Substitutions in an antibody Fv directed at a Rhodomicrobium phage tail assembly protein

A glutamate on a target helix stood out in the starting complex, accepting hydrogen bonds from both a side chain and the backbone of the antibody's CDR-H2 loop. The target was a phage tail assembly protein from Rhodomicrobium, or possibly one domain of it. All structures and outcomes here were computed, with no experimental measurement behind them.

Target sequence: MAAPAKETIYKLLVPVTFEGSERTEIKLRRVKARDIRDLEREDAGSAQTFFLISRLSGWPPEGVEEMDAADIEGVATIIEGFIGKKRPRR

Starting Fv: VH: QVQLQESGPGLVKPSQTLSLTCTVSGYSDDSIYFYNWIRQHPGKGLEWIGYISPVLLRFYNPSLKSRVTISRDTSKNQFSLKLSSVTAADTAVYYCARSEEESAYWGQGTLVTVSS VL: DVVMTQSPLSLPVTLGQPASISCRSSQSLIDSNGKNRLEWFQQRPGQSPRLLIYGASNRASGVPDRFSGSGSGTDFTLKISRVEAEDVGVYYCYQKGWSSSTFGQGTKLEIK

The two are predicted to dock like this:
């Protein structure tokens, strides 16, 4: 029970519809070294952020591009916690 | 204590690339942190240039983004700024800074003059 | 683009008297967790900036309790209850955004 969760679920503030299905949450795996390696080739700003979210969630780019900005921020915060030394649980 | 120190040339010619390195030293706790570059033109206020996140996400000031590259070398505890195609308007004191939720650590700043 | 506007830009204050600095943002600074992404920095003459207030109202470690921050959304205030000689400098509000960040123009505090 003490090991970090393999996946983290984030409840969207604003649901996203793509491929004919409404999504109310996004599931994120932890960041691997190959994700960071591949991220370095992406342009700064939105492109790299959408790439990383798509990679960790399995969502297609068009689904990620439809996310509310507040949800992008919330998901990005979770992702940054995967690498930071701050403990993810209290 | 976390300490930051800017290094790089103090004089750069117009049209060249300004290149600075920030070396991070000292005790590092568990906090999530972002590495920033900020500049201050002579007699003026502070201007945020951009940051690089723990997962190497990079965000730049929209007015500068076409000319800015920020990168990080975690093996050397360093991060860098490159600002291309400089003009006299880029003359400023350049600071590196580490921002956390409740804390901030700043370098002492380095003056970069763009002049022929 | 978030614009940060400070008032006043120049603030002469008698030693021992209170000081108040206003900061207004062009957009709400409340994040998805309901927290304000607003900070105040102090820059003394010849020195690097120093964090005073984070989250609009929380004092950073080592900051004297005569400094306080208040406000939410788009309107924020930094107050110094009794100005001391060491408080001379320029004060900046700063919006700490995910995709970009912005400083206000700065308020120069001087002892008169």
């Amino acid at each position: 029970m003490a090991a970090p969760a393999k996946e983290t679920i984030y409840k969207l503030l604003v649901p996203v519809t793509f491929e004919g299905s409404e999504r109310t949450e996004i599931k994120l795996r932890r960041v691997k070294a190959r994700d960071i390696r591949d991220l370095e080739r992406e342009d700064a700003g939105s492109a790299q952020t959408f790439f990383l979210i798509s990679r960790l969630s399995g969502w297609p780019p068009e689904g990620v591009e439809e996310m509310d900005a507040a949800d992008i921020e919330g998901v990005a915060t979770i992702i940054e916690g995967f690498i930071g030394k701050k403990r993810p649980r209290r | 204590q976390v300490q930051l120190q800017e290094s790089g040339p103090g004089l750069v010619k117009p049209s060249q690339t300004l290149s600075l390195t920030c070396t991070v030293s000292g005790y590092s706790d568990d906090s999530i942190y972002f590495y920033n570059w900020i500049r201050q033109h002579p007699g003026k206020g502070l201007e945020w240039i951009g940051y690089i996140s723990p997962v190497l996400l990079r965000f730049y000031n929209p007015s500068l983004k076409s000319r800015v590259t920020i990168s990080r070398d975690t093996s050397k505890n360093q991060f860098s700024l490159k600002l291309s195609s400089v003009t006299a308007a880029d003359t400023a004191v350049y600071y590196c800074a580490r921002s956390e939720e409740e804390s901030a650590y700043w370098g002492q700043g380095t003056l970069v003059t763009v002049s022929s | 683009d978030v614009v940060m506007t400070q008032s006043p830009l120049s603030l002469p204050v008698t030693l021992g008297q209170p000081a108040s600095i206003s900061c207004r943002s062009s957009q709400s600074l409340i994040d998805s967790n309901g927290k304000n992404r607003l900070e105040w920095f102090q820059q003394r003459p010849g020195q690097s900036p120093r964090l005073l207030i984070y989250g609009a109202s929380n004092r950073a470690s080592g900051v004297p309790d005569r400094f306080s921050g208040s406000g939410s959304g788009t309107d924020f205030t930094l107050k110094i209850s009794r100005v001391e000689a060491e408080d001379v400098g320029v004060y900046y509000c700063y919006q700490k955004g995910w995709s970009s960040s912005t400083f206000g123009q700065g308020t120069k505090l001087e002892i008169k």

Numbering is sequential along each chain. Binder residues are marked VH or VL, and unmarked residues belong to the target. Initially, VH S53 and VH V55 held the glutamate, E80, while VH L57 lay against L39, Q48 and L52. VH R58 hydrogen-bonded to Q48 and the target backbone, and VL W98 met E73 and A76. Each round modified the best design so far and was compared with it.

Round 1. The variant VH R58->L/Y60->L, in CDR-H2, was predicted to destabilize binding. Leucine at VH 58 kept the main-chain bonds to G45 and Q48 but lost arginine's side-chain hydrogen bonds to Q48 and the backbone of L39 and E42. Leucine at VH 60 gave up tyrosine's contact with A44. Either loss may have outweighed new contacts around G81, I83 and G84. The starting design was retained.

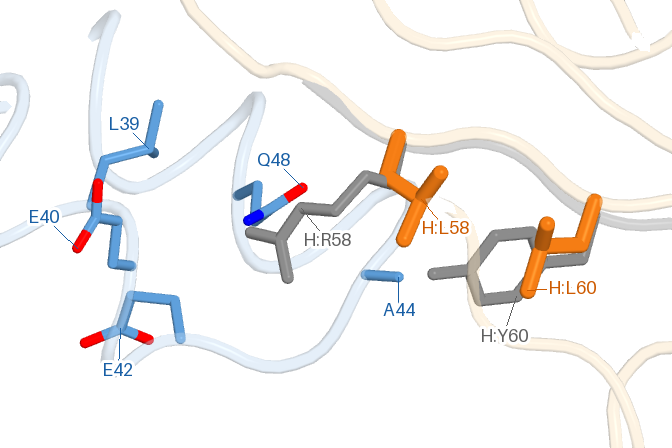
VH R58->L/Y60->L near target L39, E42, A44 and Q48, with old side chains gray, new ones orange and target residues blue. Here and below, any dashes link polar atoms that lie close in one sampled model; some don't hold up in repeat predictions, and the text doesn't count them.

Round 2. VH P54->G, in CDR-H2, helped predicted binding. Proline had only grazed E80 and I83, and it has no amide hydrogen to donate. Glycine supplied one and formed a backbone hydrogen bond to E80, the likely source of the gain. VH I32 also reached G81 and VH F59 reached S46, although VH L57 left L52. The substitution was carried forward.

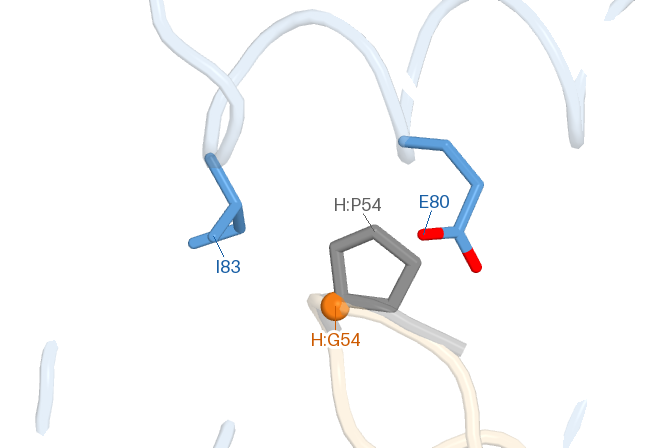
VH P54->G beside target E80 and I83.

Round 3. The binder was changed by VH D29->Y/S53->K, and severe impairment of binding was predicted. The aspartate, in CDR-H1, had skirted G84, K85 and K86, while the serine had hydrogen-bonded to E80. The variant could not be placed reliably. Lysine may have been too long to replace serine despite its complementary charge, but the two effects were not separated. Both substitutions were dropped.

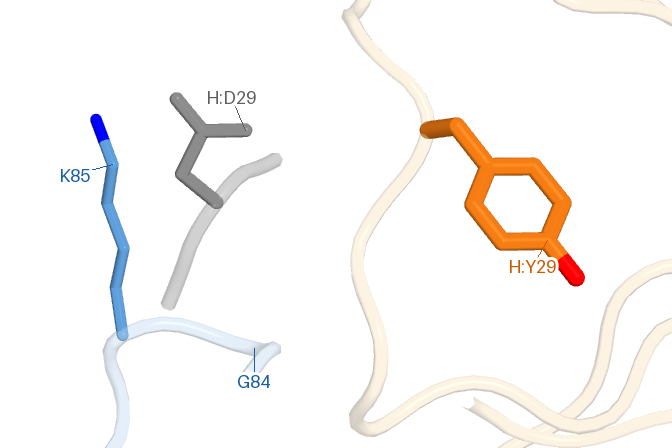
VH D29->Y near target G84 and K85, with the variant laid onto the earlier pose.

Round 4. VH Y60->N was expected to lower affinity sharply. Tyrosine had rested against A44, which the smaller, polar asparagine hardly reached, and VH F59 lost S46. The ring may have supported this end of CDR-H2. However, the contacts did not explain why the penalty exceeded that of round 1, which also removed it. Tyrosine was kept.

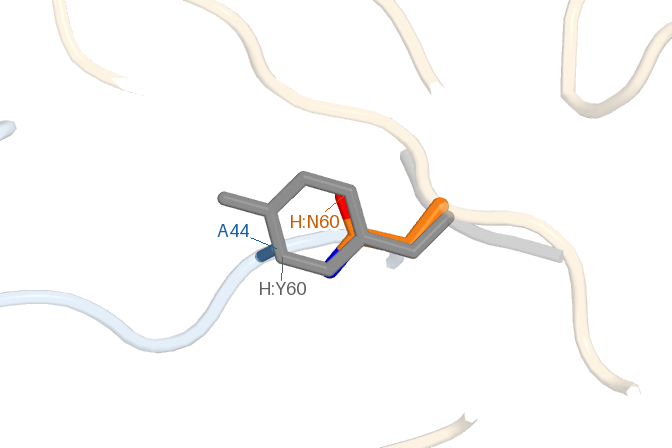
VH Y60->N beside target A44.

Round 5. The variant VH L57->S was computed to be strongly destabilizing for binding. Leucine, in CDR-H2, had fitted against L39 and Q48, and no dependable complex was obtained with serine. A small polar side chain presumably left this partly hydrophobic surface uncovered. Leucine was kept.

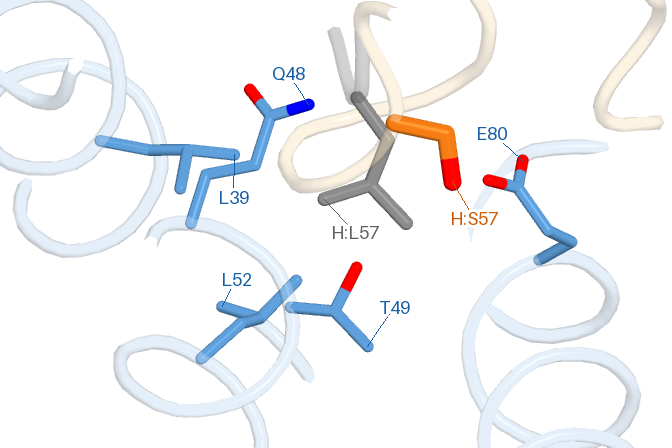
VH L57->S near target L39, Q48 and L52, with the variant laid onto the earlier pose.

Round 6. VH V55->W/R58->Y badly hurt predicted binding. Valine had nestled against I79, E80 and I83, and arginine had bonded to Q48 and the backbone of L39 and E42. The variant's position on the target was uncertain. Crowding by tryptophan and loss of arginine's hydrogen bonds were both plausible causes, and neither substitution was adopted.

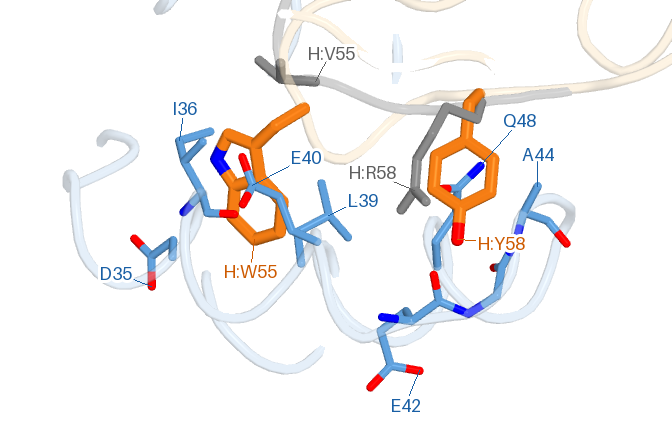
VH V55->W/R58->Y near target I36, L39, E42 and Q48, with the variant laid onto the earlier pose.

Round 7. The binder was changed by VL S32->P, in CDR-L1, with essentially no net effect on modelled binding. Proline touched A70 just as serine had, suggesting that this peripheral contact did not need a hydroxyl. Elsewhere, VH F59 lost S46. The substitution was not carried forward.

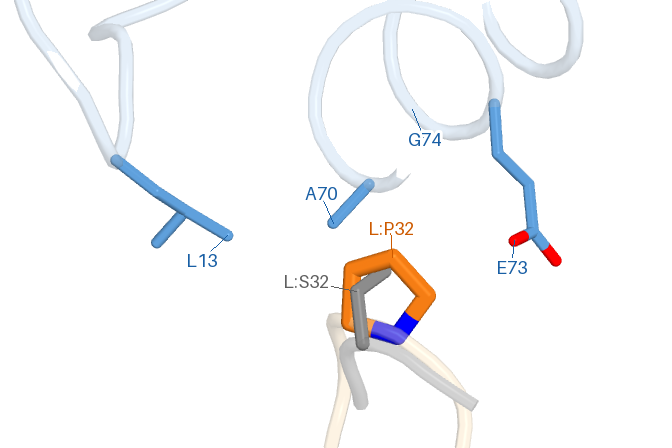
VL S32->P near target L13, A70, E73 and G74.

Round 8. VH S31->N/R58->K was expected to lower affinity. In CDR-H1, serine had only brushed G84, whereas asparagine lay against it and hydrogen-bonded to the G81 backbone. Lysine kept the A44 contact and the main-chain bonds, but lost the side-chain bonds to L39, E42 and Q48, as leucine had in round 1. Positive charge alone appeared not to replace arginine's branched guanidinium group, although this substitution was not isolated. The pair was discarded.

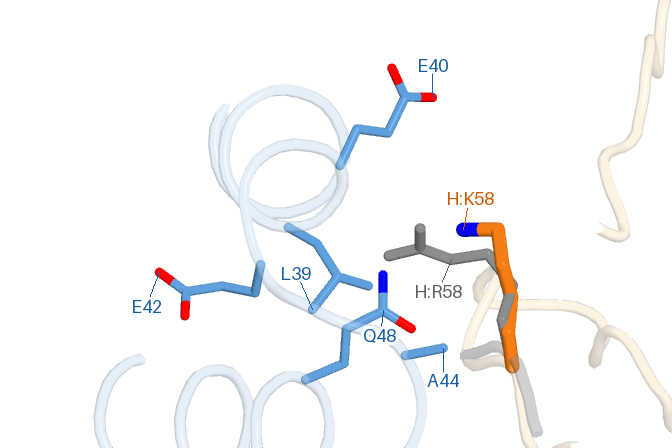
VH R58->K near target L39, E42, A44 and Q48.

Round 9. The variant VH L57->Y was predicted to destabilize binding severely. Leucine's contacts with L39 and Q48 gave way to a complex too uncertain to interpret. Together with the serine result, this suggested a space suited to a medium aliphatic side chain and poorly shaped for a broad ring. Leucine again stayed.

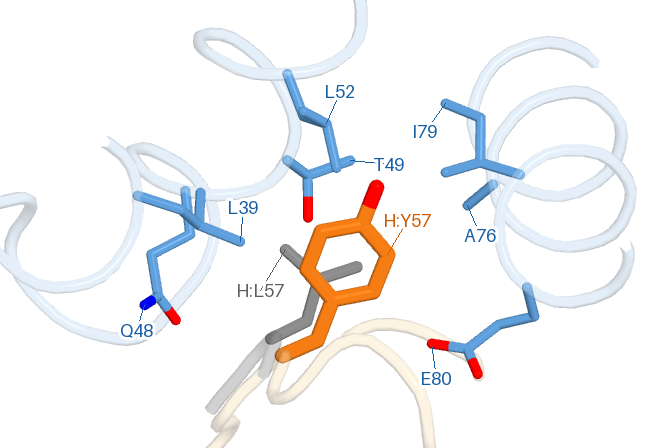
VH L57->Y among target L39, Q48, T49, L52 and I79.

Round 10. VL W98->F, in CDR-L3, helped binding in the prediction. In the best design so far, tryptophan had lain across E73, A76, T77 and E80. Phenylalanine kept E73 and A76, released the others and reached T49, while VH L57 regained L52 and VH F59 lost S46. The smaller ring may have settled more easily between the target helices. It was carried forward alongside VH G54.

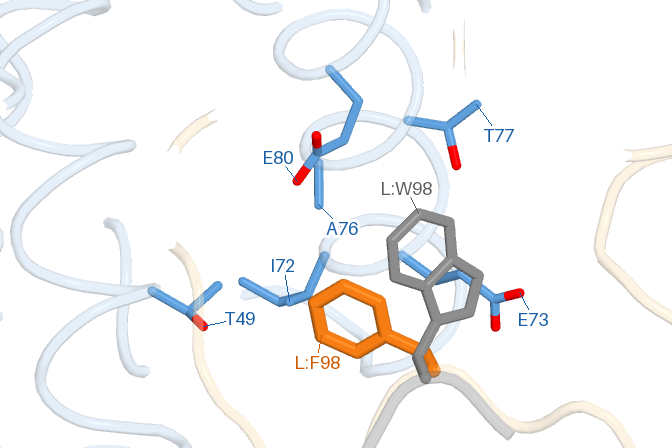
VL W98->F near target T49, E73, A76, T77 and E80.

Round 11. The binder was changed by VH V55->I, and computed binding stayed about the same. Isoleucine reproduced valine's contacts with I79, E80 and I83, including the backbone hydrogen bond to E80, though VH L57 lost L52. The extra carbon appeared to be tolerated without adding anything useful, and valine was retained.

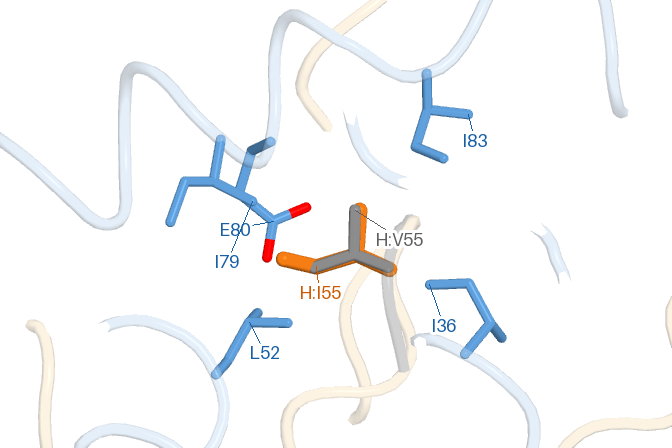
VH V55->I beside target I79, E80 and I83.

Round 12. VH L56->G/F59->Y, in CDR-H2, was expected to raise affinity greatly. Glycine gave up leucine's contacts with I36 and E40 and only skimmed L39 and Q48. Tyrosine kept phenylalanine's contact with G45, added S46 and hydrogen-bonded to T49, which VH L57 now touched as well. The new hydroxyl and a more flexible loop could each have contributed. Both substitutions entered the best design so far.

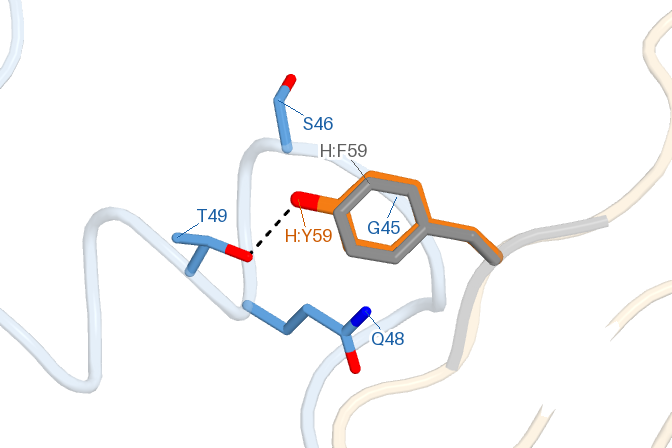
VH F59->Y near target G45, S46, Q48 and T49.

Round 13. The variant VH G56->I was modelled as strongly destabilizing for binding. Glycine had made little contact, yet isoleucine yielded no reliable placement. Because leucine had been accommodated here earlier, size alone was an unlikely explanation. Branching next to the backbone may instead have strained the loop. Glycine was kept.

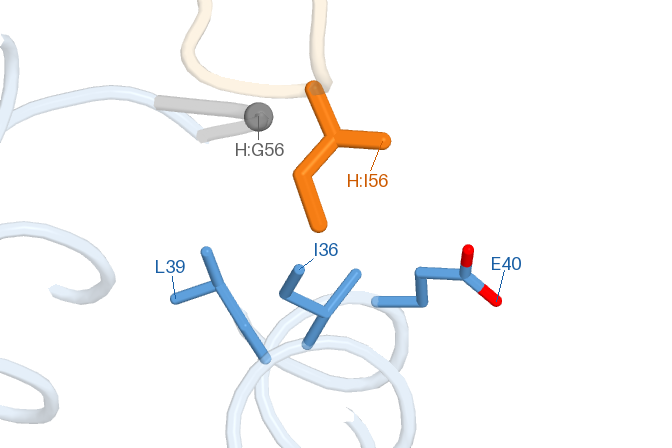
VH G56->I near target I36, L39 and E40.

Round 14. VH S31->H did not appreciably change predicted binding. Serine had scarcely reached G84, whereas histidine lay against both G84 and K86. These residues follow the last target helix, and added contact with such a probably mobile stretch seemed to be worth little. Serine was retained.

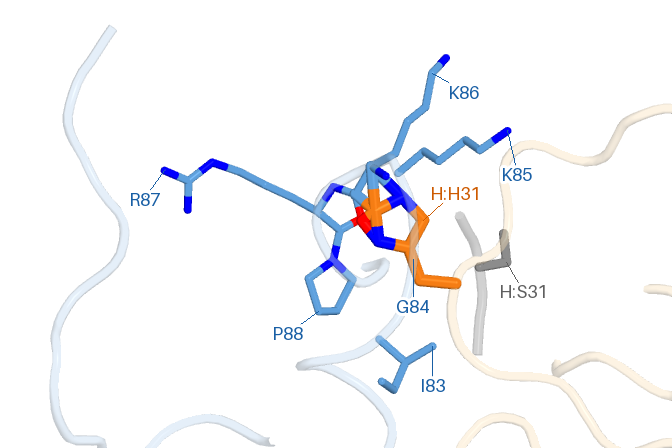
VH S31->H near target G84, K85 and K86.

Round 15. The binder was changed by VH Y59->L, and a large impairment of binding was predicted. Leucine made no persistent target contact, losing tyrosine's hold on G45 and S46 and its hydrogen bond to T49. VH L57 also lost T49. Since phenylalanine had reached G45 too, a flat aromatic ring probably mattered in addition to the hydroxyl. Tyrosine was kept.

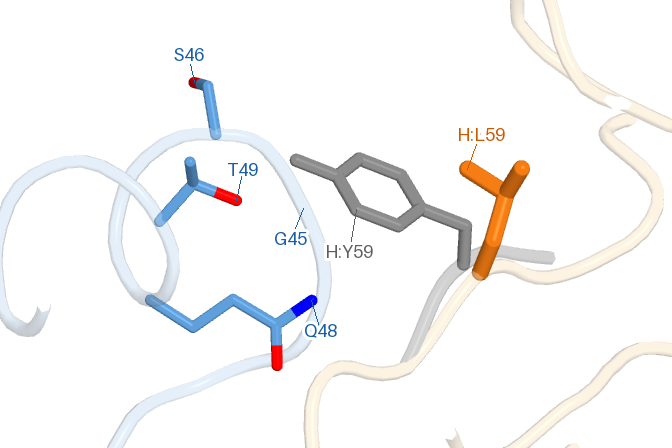
VH Y59->L near target G45, S46, Q48 and T49.

Round 16. VH L57->R was expected to lower affinity steeply. Leucine had contacted L39, Q48, T49 and L52. The variant adopted a different pose, with arginine against P61 and E62 and forming salt bridges to E62 and E65. The original site probably could not accommodate a long, charged side chain, and the new ion pairs did not compensate. The substitution was rejected.

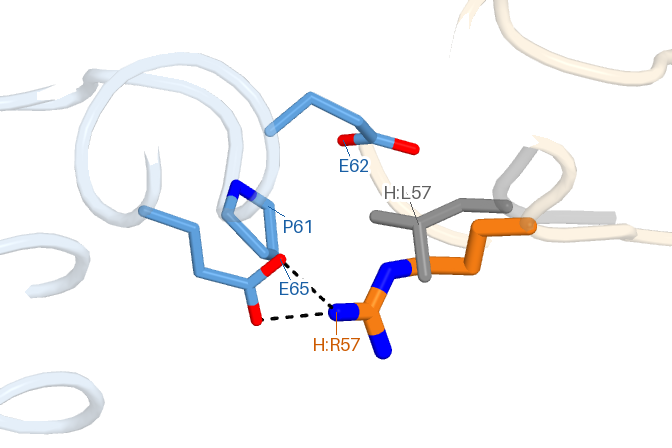
VH L57->R near target P61, E62 and E65, with the earlier binder laid onto the new pose.

The best design overall came from round 12 and carried VH P54->G/L56->G/F59->Y and VL W98->F. Its interface was modelled with confidence, and its predicted binding was far better than that of the starting Fv.

Final Fv: VH: QVQLQESGPGLVKPSQTLSLTCTVSGYSDDSIYFYNWIRQHPGKGLEWIGYISGVGLRYYNPSLKSRVTISRDTSKNQFSLKLSSVTAADTAVYYCARSEEESAYWGQGTLVTVSS VL: DVVMTQSPLSLPVTLGQPASISCRSSQSLIDSNGKNRLEWFQQRPGQSPRLLIYGASNRASGVPDRFSGSGSGTDFTLKISRVEAEDVGVYYCYQKGFSSSTFGQGTKLEIK

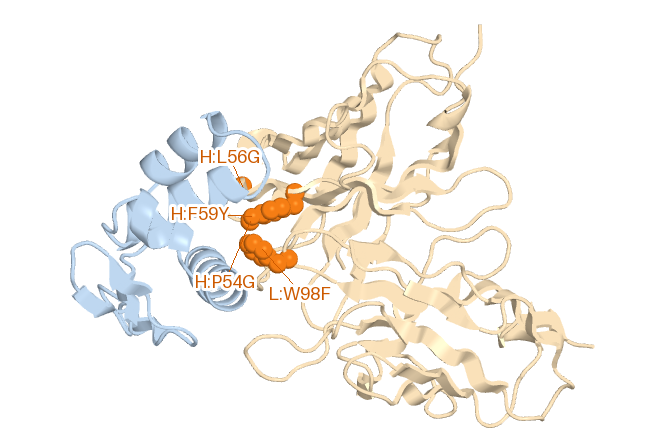
The final complex, with the target pale blue, the binder pale orange and side chains differing from the start shown as orange spheres.

The predictions favored an interface carried mainly by CDR-H2. Target E80 was met by the hydroxyl of VH S53 and the backbone amides of VH G54 and VH V55, with valine or isoleucine at VH 55 covering I79 and I83. Leucine at VH 57 suited the surface around L39 and L52. Arginine at VH 58 supplied hydrogen bonds to Q48 and the target backbone, and tyrosines at VH 59 and VH 60 addressed G45 to T49 and A44, respectively. Glycine at VH 56 was favored in combination with VH Y59. Phenylalanine was preferred to tryptophan at VL 98, and VL R37, never varied, formed a salt bridge with E73.

The predictions disfavored proline at VH 54, isoleucine at VH 56, small polar, aromatic or charged replacements at VH 57, and loss of the rings at VH 59 or VH 60. Every variant lacking VH R58 also fared worse, though each carried a second substitution. Single substitutions at the rim, at VH 31 and VL 32, offered no predicted benefit.